A minibinder against an ABM domain-containing protein from Actinomycetes

A helical phenylalanine lay at the centre of the site on the target, an ABM domain-containing protein from Actinomycetes. Leucines, threonines, a glycine-proline pair and a loop methionine made up much of the surrounding surface, while an aspartate and a lysine supplied charges.

Target sequence: MNSPQNPQNKAATTATAEASIQTEIIVAGRVFVPAEDVETFIAEAQSTYPIAAANPGNVLISFCVDDAATGTVTVLEQWTSQEALDRHLATPEVTALFTKWGPHMRNEVRKFDALNERDPRA

Starting binder, 68 residues: SEREERLERILRALVEEAERVFAERDLPRSDLIKRLMAYADWVIALRVDDPEDREYLRREFRRELEAR

Folding the sequences together gives this model.
């Protein structure tokens, strides 16, 4: 039986967590906007793709309409670190997106720390 | 501390956006504050995990908005 990692030590290992400051971040889920706005929303959200591509910490960013009738958009993002995500969120283009759409979005997006990335075929 | 410095940087970024919105918008002030608080809630949720730090930023940002 393997010894489990002590959960209380994760908080106490903030200094050790500095060595893991590069924990990858996954942002994933769905956003809902009014159905009449979904075409405008997706075009504006996807216009931030070049901003993400210029950020060396972006691994993946994808916004796709899941259901136009309900205004449902799937969000998937992967970042090499919280710092990379912070830089993305601070750009004028992304700031403007959240400032405009924040009041109009119902959000079921979640944030995860990613561990043990591996090729599932290997 | 690095934590406190990071929270201050986040707060400054939120306030910079607020200043831009107030300078550029012709909407009633209460509508601008609602919009900015919605924006801030999103940014804070994605940047900060600790609930007490989230509430601190929310509270301090609202105070900044009301002072302007």
């Amino acid at each position: 039986m393997n010894s489990p990692q002590n959960p209380q030590n994760k908080a106490a290992t903030t200094a050790t967590a500095e060595a893991s400051i590069q924990t990858e971040i996954i942002v994933a889920g769905r956003v809902f906007v009014p159905a009449e706005d979904v075409e405008t929303f997706i075009a504006e959200a996807q216009s931030t793709y070049p901003i993400a591509a210029a950020n060396p910490g972006n691994v993946l960013i994808s916004f796709c309409v899941d259901d136009a009738a309900t205004g449902t958009v799937t969000v998937l993002e992967q970042w090499t670190s919280q710092e990379a995500l912070d830089r993305h969120l601070a750009t004028p283009e992304v700031t403007a997106l959240f400032t405009k759409w924040g009041p109009h979005m119902r959000n079921e997006v979640r944030k995860f720390d990613a561990l043990n990335e591996r090729d599932p075929r290997a | 501390s690095e934590r406190e410095e990071r929270l201050e940087r986040i707060l400054r970024a939120l306030v910079e956006e607020a200043e831009r919105v107030f300078a550029e918008r012709d909407l009633p002030r209460s509508d601008l504050i609602k919009r900015l608080m919605a924006y801030a809630d999103w940014v804070i949720a994605l940047r900060v995990d600790d609930p007490e730090d989230r509430e601190y930023l929310r509270r301090e940002f609202r105070r900044e908005l009301e002072a302007r």

All structures and effects here were computed, not measured, and reflect how a prediction model rated the interface.

The starting binder made most of its contacts through its second helix, where R35, A38, Y39, W42, L46 and R47 faced the target. Of these, Y39, W42 and L46 all touched target F98. From the binder's first helix, R6 formed a salt bridge with target D86, and E17 reached target T95 and T99. Binder D49, in a loop, paired with target K111.

Design 1. The substitution W42M replaced a tryptophan in the binder's second helix that had rested against target F98, M105 and N107. With W42M on the binder, predicted binding was far down from the starting design, which was retained. The model could not place the variant with confidence. Methionine is smaller and more flexible than tryptophan, so this interface may have depended on the broad, rigid face of the indole ring.

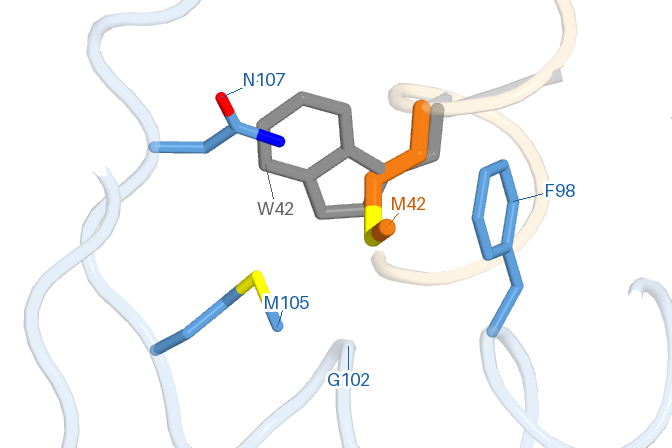
W42M beside target F98, G102, M105 and N107, with the old side chain in gray, the new one in orange and the target's residues in blue. Each close-up shows one of several predicted models, with close polar atoms joined by dashes; the discussion ignores those that don't recur across predictions.

Design 2. Y39W and L46G were made together in the second helix. Binder Y39 had touched target T95, F98 and T99, while L46 had packed against target V27, L89 and F98 and hydrogen-bonded through the backbone to Q82 and K111. Predicted binding strength for the variant was much lower than for the starting design, and neither substitution was kept. No reliable pose emerged. Glycine removes a hydrophobic side chain and tends to loosen a helix, and tryptophan could have crowded its neighbours, but the two effects were not separated.

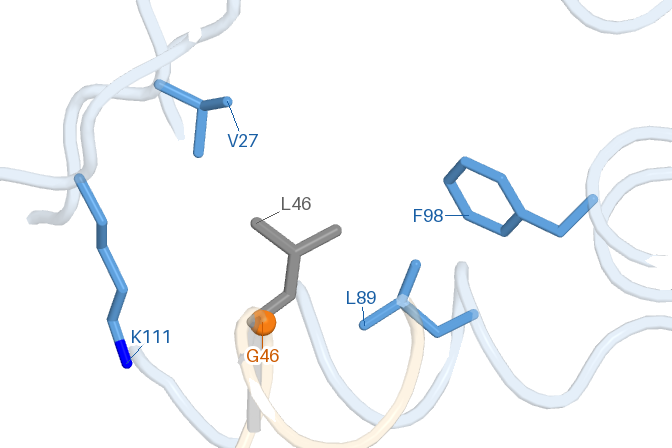
L46G laid onto the earlier design's pose, with target V27, L89, F98 and K111.

Design 3. A38G was paired with L46I. Binder A38 had sat against target G102 and P103, and L46 against target V27, L89 and F98. The model said the pair greatly weakened the interface, so it was dropped. The variant's position on the target was uncertain. Loss of the close-fitting alanine methyl group may have mattered, as may the shape of isoleucine, which branches nearer the backbone than leucine does.

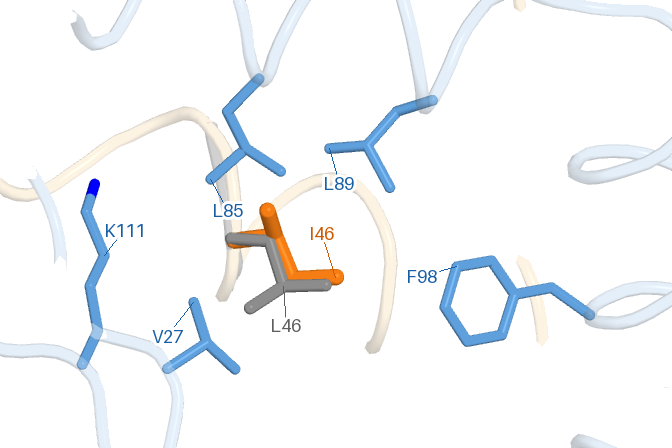
L46I laid onto the earlier design's pose, with target V27, L85, L89, F98 and K111.

Design 4. E17R reversed the charge of a first-helix glutamate that had touched target T95 and hydrogen-bonded to T99. E17R on the binder sent computed binding sharply down, and the starting design stood. There was no dependable pose to inspect. Arginine is longer than glutamate and its side chain donates hydrogen bonds instead of accepting them, which perhaps made it a poor match for the two threonines.

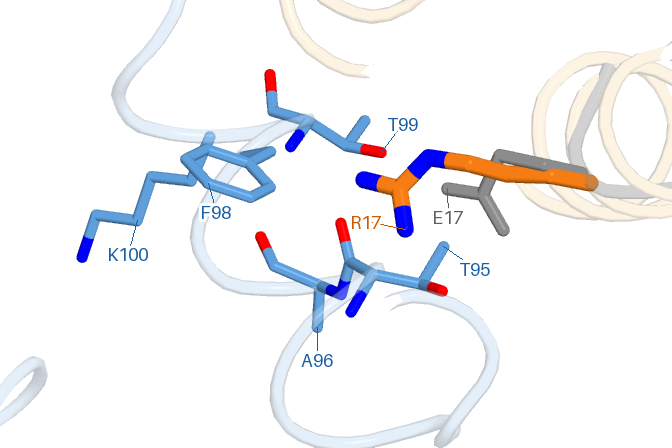
E17R laid onto the earlier design's pose, with target T95, A96, F98, T99 and K100.

Design 5. E17F and L46M changed both the binder glutamate beside target T95 and T99 and the leucine on target V27, L89 and F98. Modelled binding strength seemed far lower than for the starting design, and both were discarded. The prediction did not settle on a bound arrangement. Phenylalanine lacks the glutamate's polar group, and methionine trades a branched shape for a flexible chain; either could have been responsible.

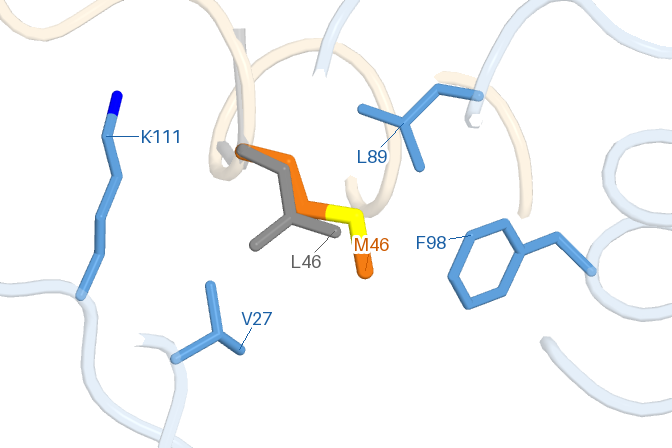
L46M laid onto the earlier design's pose, with target V27, L89, F98 and K111.

Design 6. E17Y alone put a tyrosine where the binder's glutamate had met target T95 and T99. According to the model, E17Y weakened the interface severely, and it was not carried forward. Again the binder could not be placed reliably. Tyrosine can form hydrogen bonds, so that ability alone appeared insufficient, and the size or charge of glutamate probably counted.

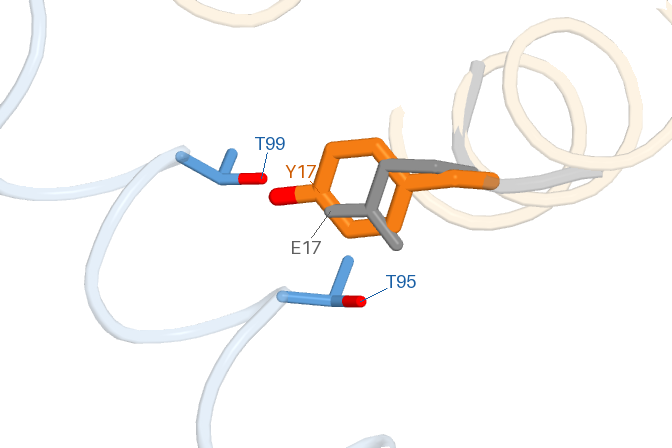
E17Y laid onto the earlier design's pose, with target T95 and T99.

Design 7. D49P replaced the loop aspartate that had formed a salt bridge with target K111. With D49P on the binder, expected binding was down by a wide margin, leaving the starting design in place. The pose was too uncertain to yield contacts. Proline both removes the negative charge and restricts the backbone, so the cost could have come from the lost ion pair, a reshaped loop, or both.

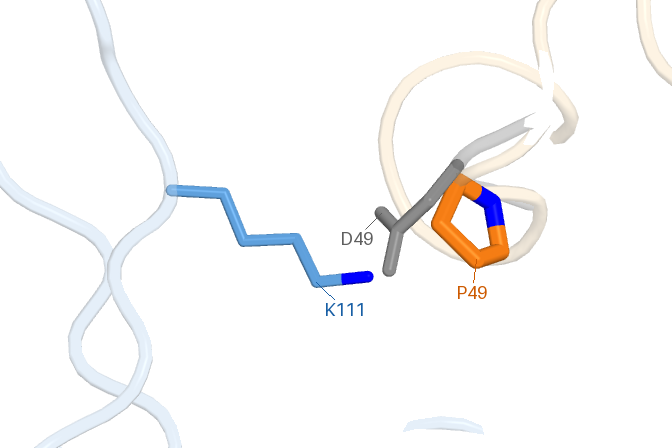
D49P laid onto the earlier design's pose, with target K111.

Design 8. R35M replaced a second-helix arginine that had leaned on target P103. Predicted binding strength for the R35M variant was higher than for the starting design, making it the best design so far. Binder M35 kept the contact with P103 and also reached target T99. An uncharged, flexible side chain probably suited the proline ring and threonine methyl group better than arginine, which had made no salt bridge with the target.

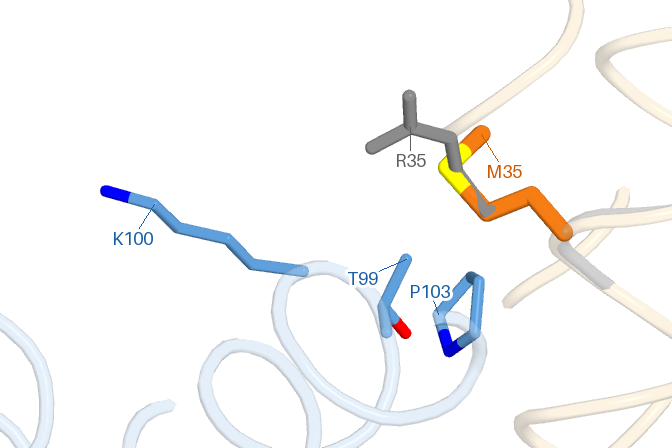
R35M with target T99, K100 and P103.

Design 9. S30E and V43I were added in the binder's second helix, at positions that had made no consistent contact with the target. The model said the pair strengthened the interface, and both joined R35M in the best design so far. Binder E30 still had no lasting contact, whereas I43 packed against target L89 and F98. The extra carbon of isoleucine plausibly filled a hydrophobic gap. Glutamate also favors a helix more than serine does, however, so the gain could not be assigned to one substitution.

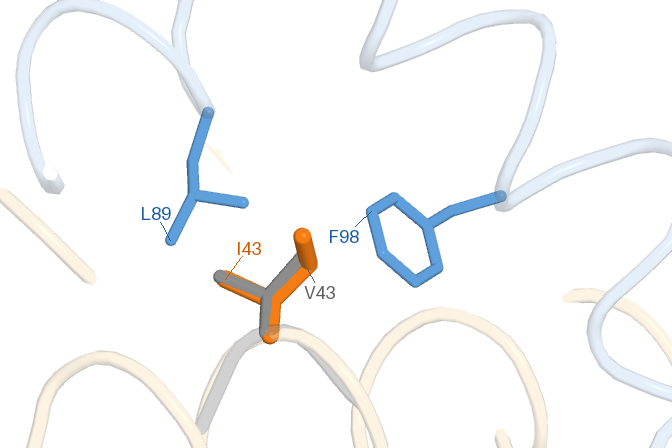
V43I with target L89 and F98.

Design 10. R47K changed an arginine that had packed against target D86 and L89 and formed a salt bridge with D86. R47K on the binder brought predicted binding far below that of the best design so far, so arginine stayed. No trustworthy pose was obtained. Since lysine kept the positive charge, the position seemed to need something more, perhaps arginine's reach or its flat guanidinium group, which can engage both oxygens of a carboxylate.

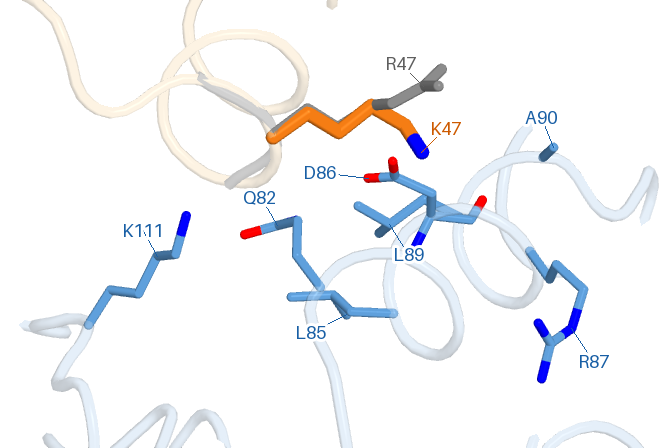
R47K laid onto the earlier design's pose, with target residues including Q82, D86, L89 and K111.

Design 11. E17D shortened the binder glutamate that had contacted target T95 and T99, and D49S removed the charge paired with target K111. Computed binding strength appeared much lower than for the best design so far, and the pair was set aside. The model gave no clear placement. Aspartate may have fallen short of the threonines, and serine could not form a salt bridge. Both positions had already been sensitive to single substitutions, so neither change could be singled out.

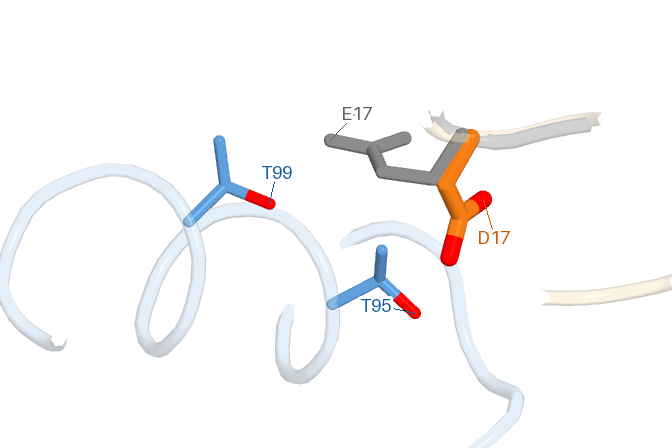
E17D laid onto the earlier design's pose, with target T95 and T99.

Design 12. R25S replaced an arginine in the loop between the binder's first two helices, which had only grazed target T99. The model said R25S left the interface essentially intact, and the best design so far did not change. Binder S25 made no persistent contact with the target. The arginine's glancing touch had probably contributed little.

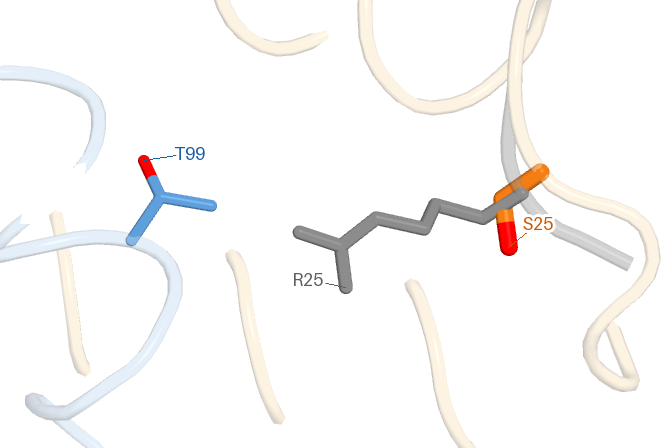
R25S with target T99.

Design 13. W42M was made again, now in the binder carrying S30E, R35M and V43I, where the tryptophan touched target V31, F98, G102, M105 and N107. With W42M, predicted binding was down against the best design so far, and the substitution was not kept. Binder M42 held on to F98, G102 and M105 but lost V31 and N107, consistent with a smaller side chain covering less surface. The penalty was milder than in design 1, possibly because the intervening substitutions helped hold the binder in place.

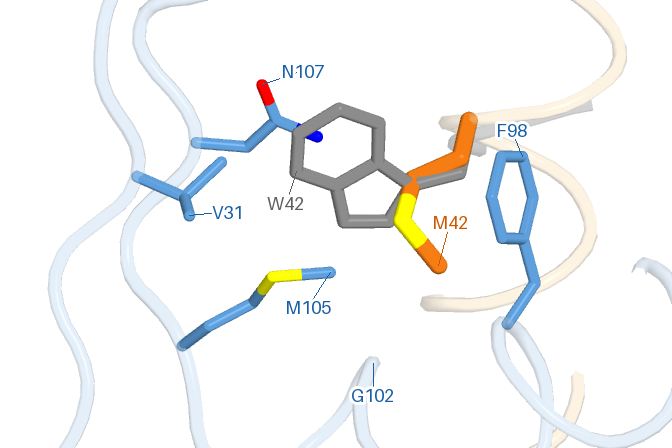
W42M with target V31, F98, G102, M105 and N107.

Design 14. R29A was combined with W42M. Binder R29, in the second helix, had made no regular target contact, while W42 had covered target V31, F98, G102, M105 and N107. Modelled binding strength was far lower than for the best design so far, which was retained. Binder A29 did not engage the target either, and M42 touched only F98 and G102. The steeper fall than in design 13 suggested an indirect cost of R29A, although contacts at position 29 offered no explanation.

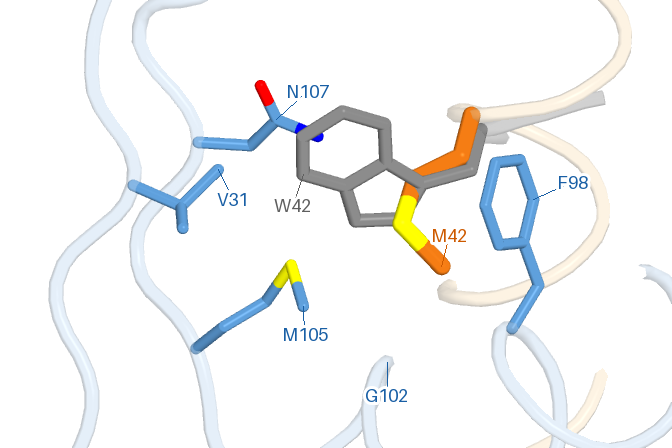
W42M in the R29A variant, with target V31, F98, G102, M105 and N107.

Design 15. A23R placed a long, charged side chain at a first-helix position that had no stable contact with the target. In the model, A23R left the interface about as strong as before, and it was not adopted. Binder R23 found no steady partner on the target, which probably explained why so large a chemical change mattered so little.

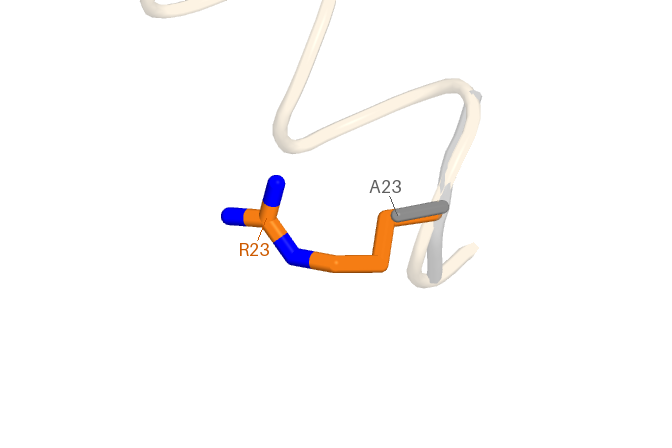
A23R, with no target residue near enough to be drawn.

Design 16. A13P, Y39G and W42M were made together. Binder A13, in the first helix, had no sustained target contact; Y39 had lain on target T95, F98 and T99; and W42 had covered target V31, F98, G102, M105 and N107. With all three on the binder, predicted binding was up, and this became the best design so far. P13 packed against target A90, G39 only brushed F98, T99 and G102, and M42 touched F98, G102, M105 and N107. Elsewhere, binder E17 gained target A96, binder L36 gained target T99, and binder I43 exchanged target L89 for T95. Proline and glycine usually destabilize helices, and W42M alone had been unfavorable in the same background. One reading was that removing two bulky rings, perhaps with a bend at the proline, let the helices settle differently against the target. The gain belonged to the combination, since neither A13P nor Y39G was tested alone.

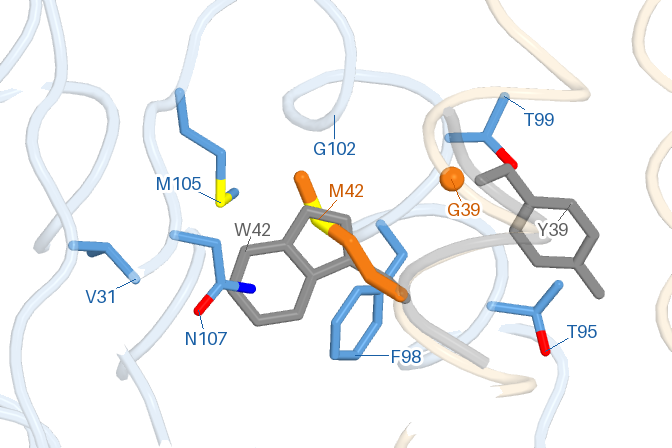
W42M and Y39G with target V31, T95, F98, T99, G102, M105 and N107.

Design 17. R20V replaced a first-helix arginine that had no consistent contact with the target. Predicted binding strength for the R20V variant seemed level with the best design so far, and the substitution was not kept. Binder V20 likewise made no lasting contact, but the hydrogen bond from binder E17 to target T99 disappeared. Its loss at no evident cost suggested that, at least in this background, that bond was not essential.

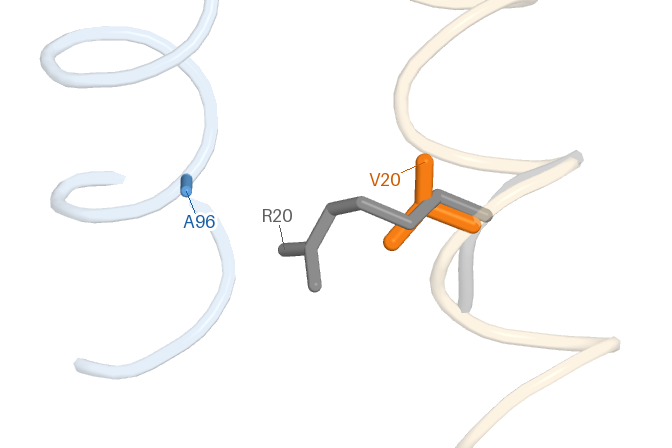
R20V with target A96.

The best design overall was design 16, which carried A13P, S30E, R35M, Y39G, W42M and V43I. Its predicted binding was far better than that of the starting design, and its interface was modelled with confidence.

Final binder sequence: SEREERLERILRPLVEEAERVFAERDLPREDLIKMLMAGADMIIALRVDDPEDREYLRREFRRELEAR

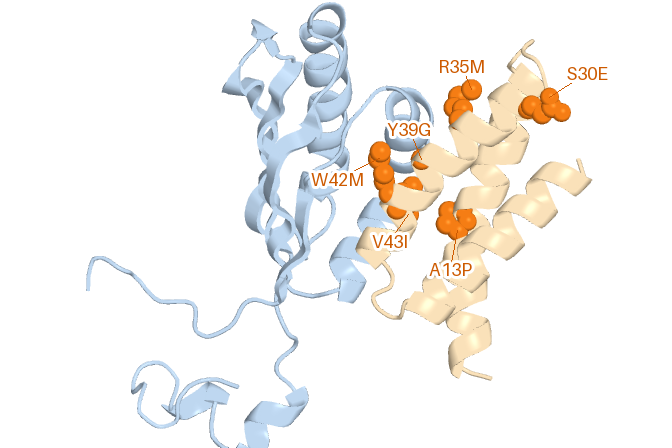
The whole final complex, with the target in pale blue, the binder in pale orange and the side chains that differ from the start as orange spheres.

For this target, the predictions favored a hydrophobic helix face laid across F98 and its neighbours. Binder M35 and L36 met target T99, with M35 also on P103, and the small A38 fitted against target G102 and P103. Binder M42 and I43 shared target F98, while L46 covered target V27 and L89 and made backbone hydrogen bonds to Q82 and K111. The preferred size at binder position 42 depended on context: tryptophan did better while A13 and Y39 were present, and methionine was part of a gain only alongside P13 and G39.

Around that core, the predictions favored specific charged residues on the binder: glutamate at 17 against target T95, A96 and T99, arginine at 47 joining R6 on target D86, and aspartate at 49 opposite target K111. They argued against arginine or tyrosine at 17, lysine at 47 and proline at 49. Every design that replaced binder L46 or A38 also fared much worse, though always with a second substitution present. The substitutions at binder positions 20, 23 and 25, which had little or no contact with the target, made little difference to predicted binding.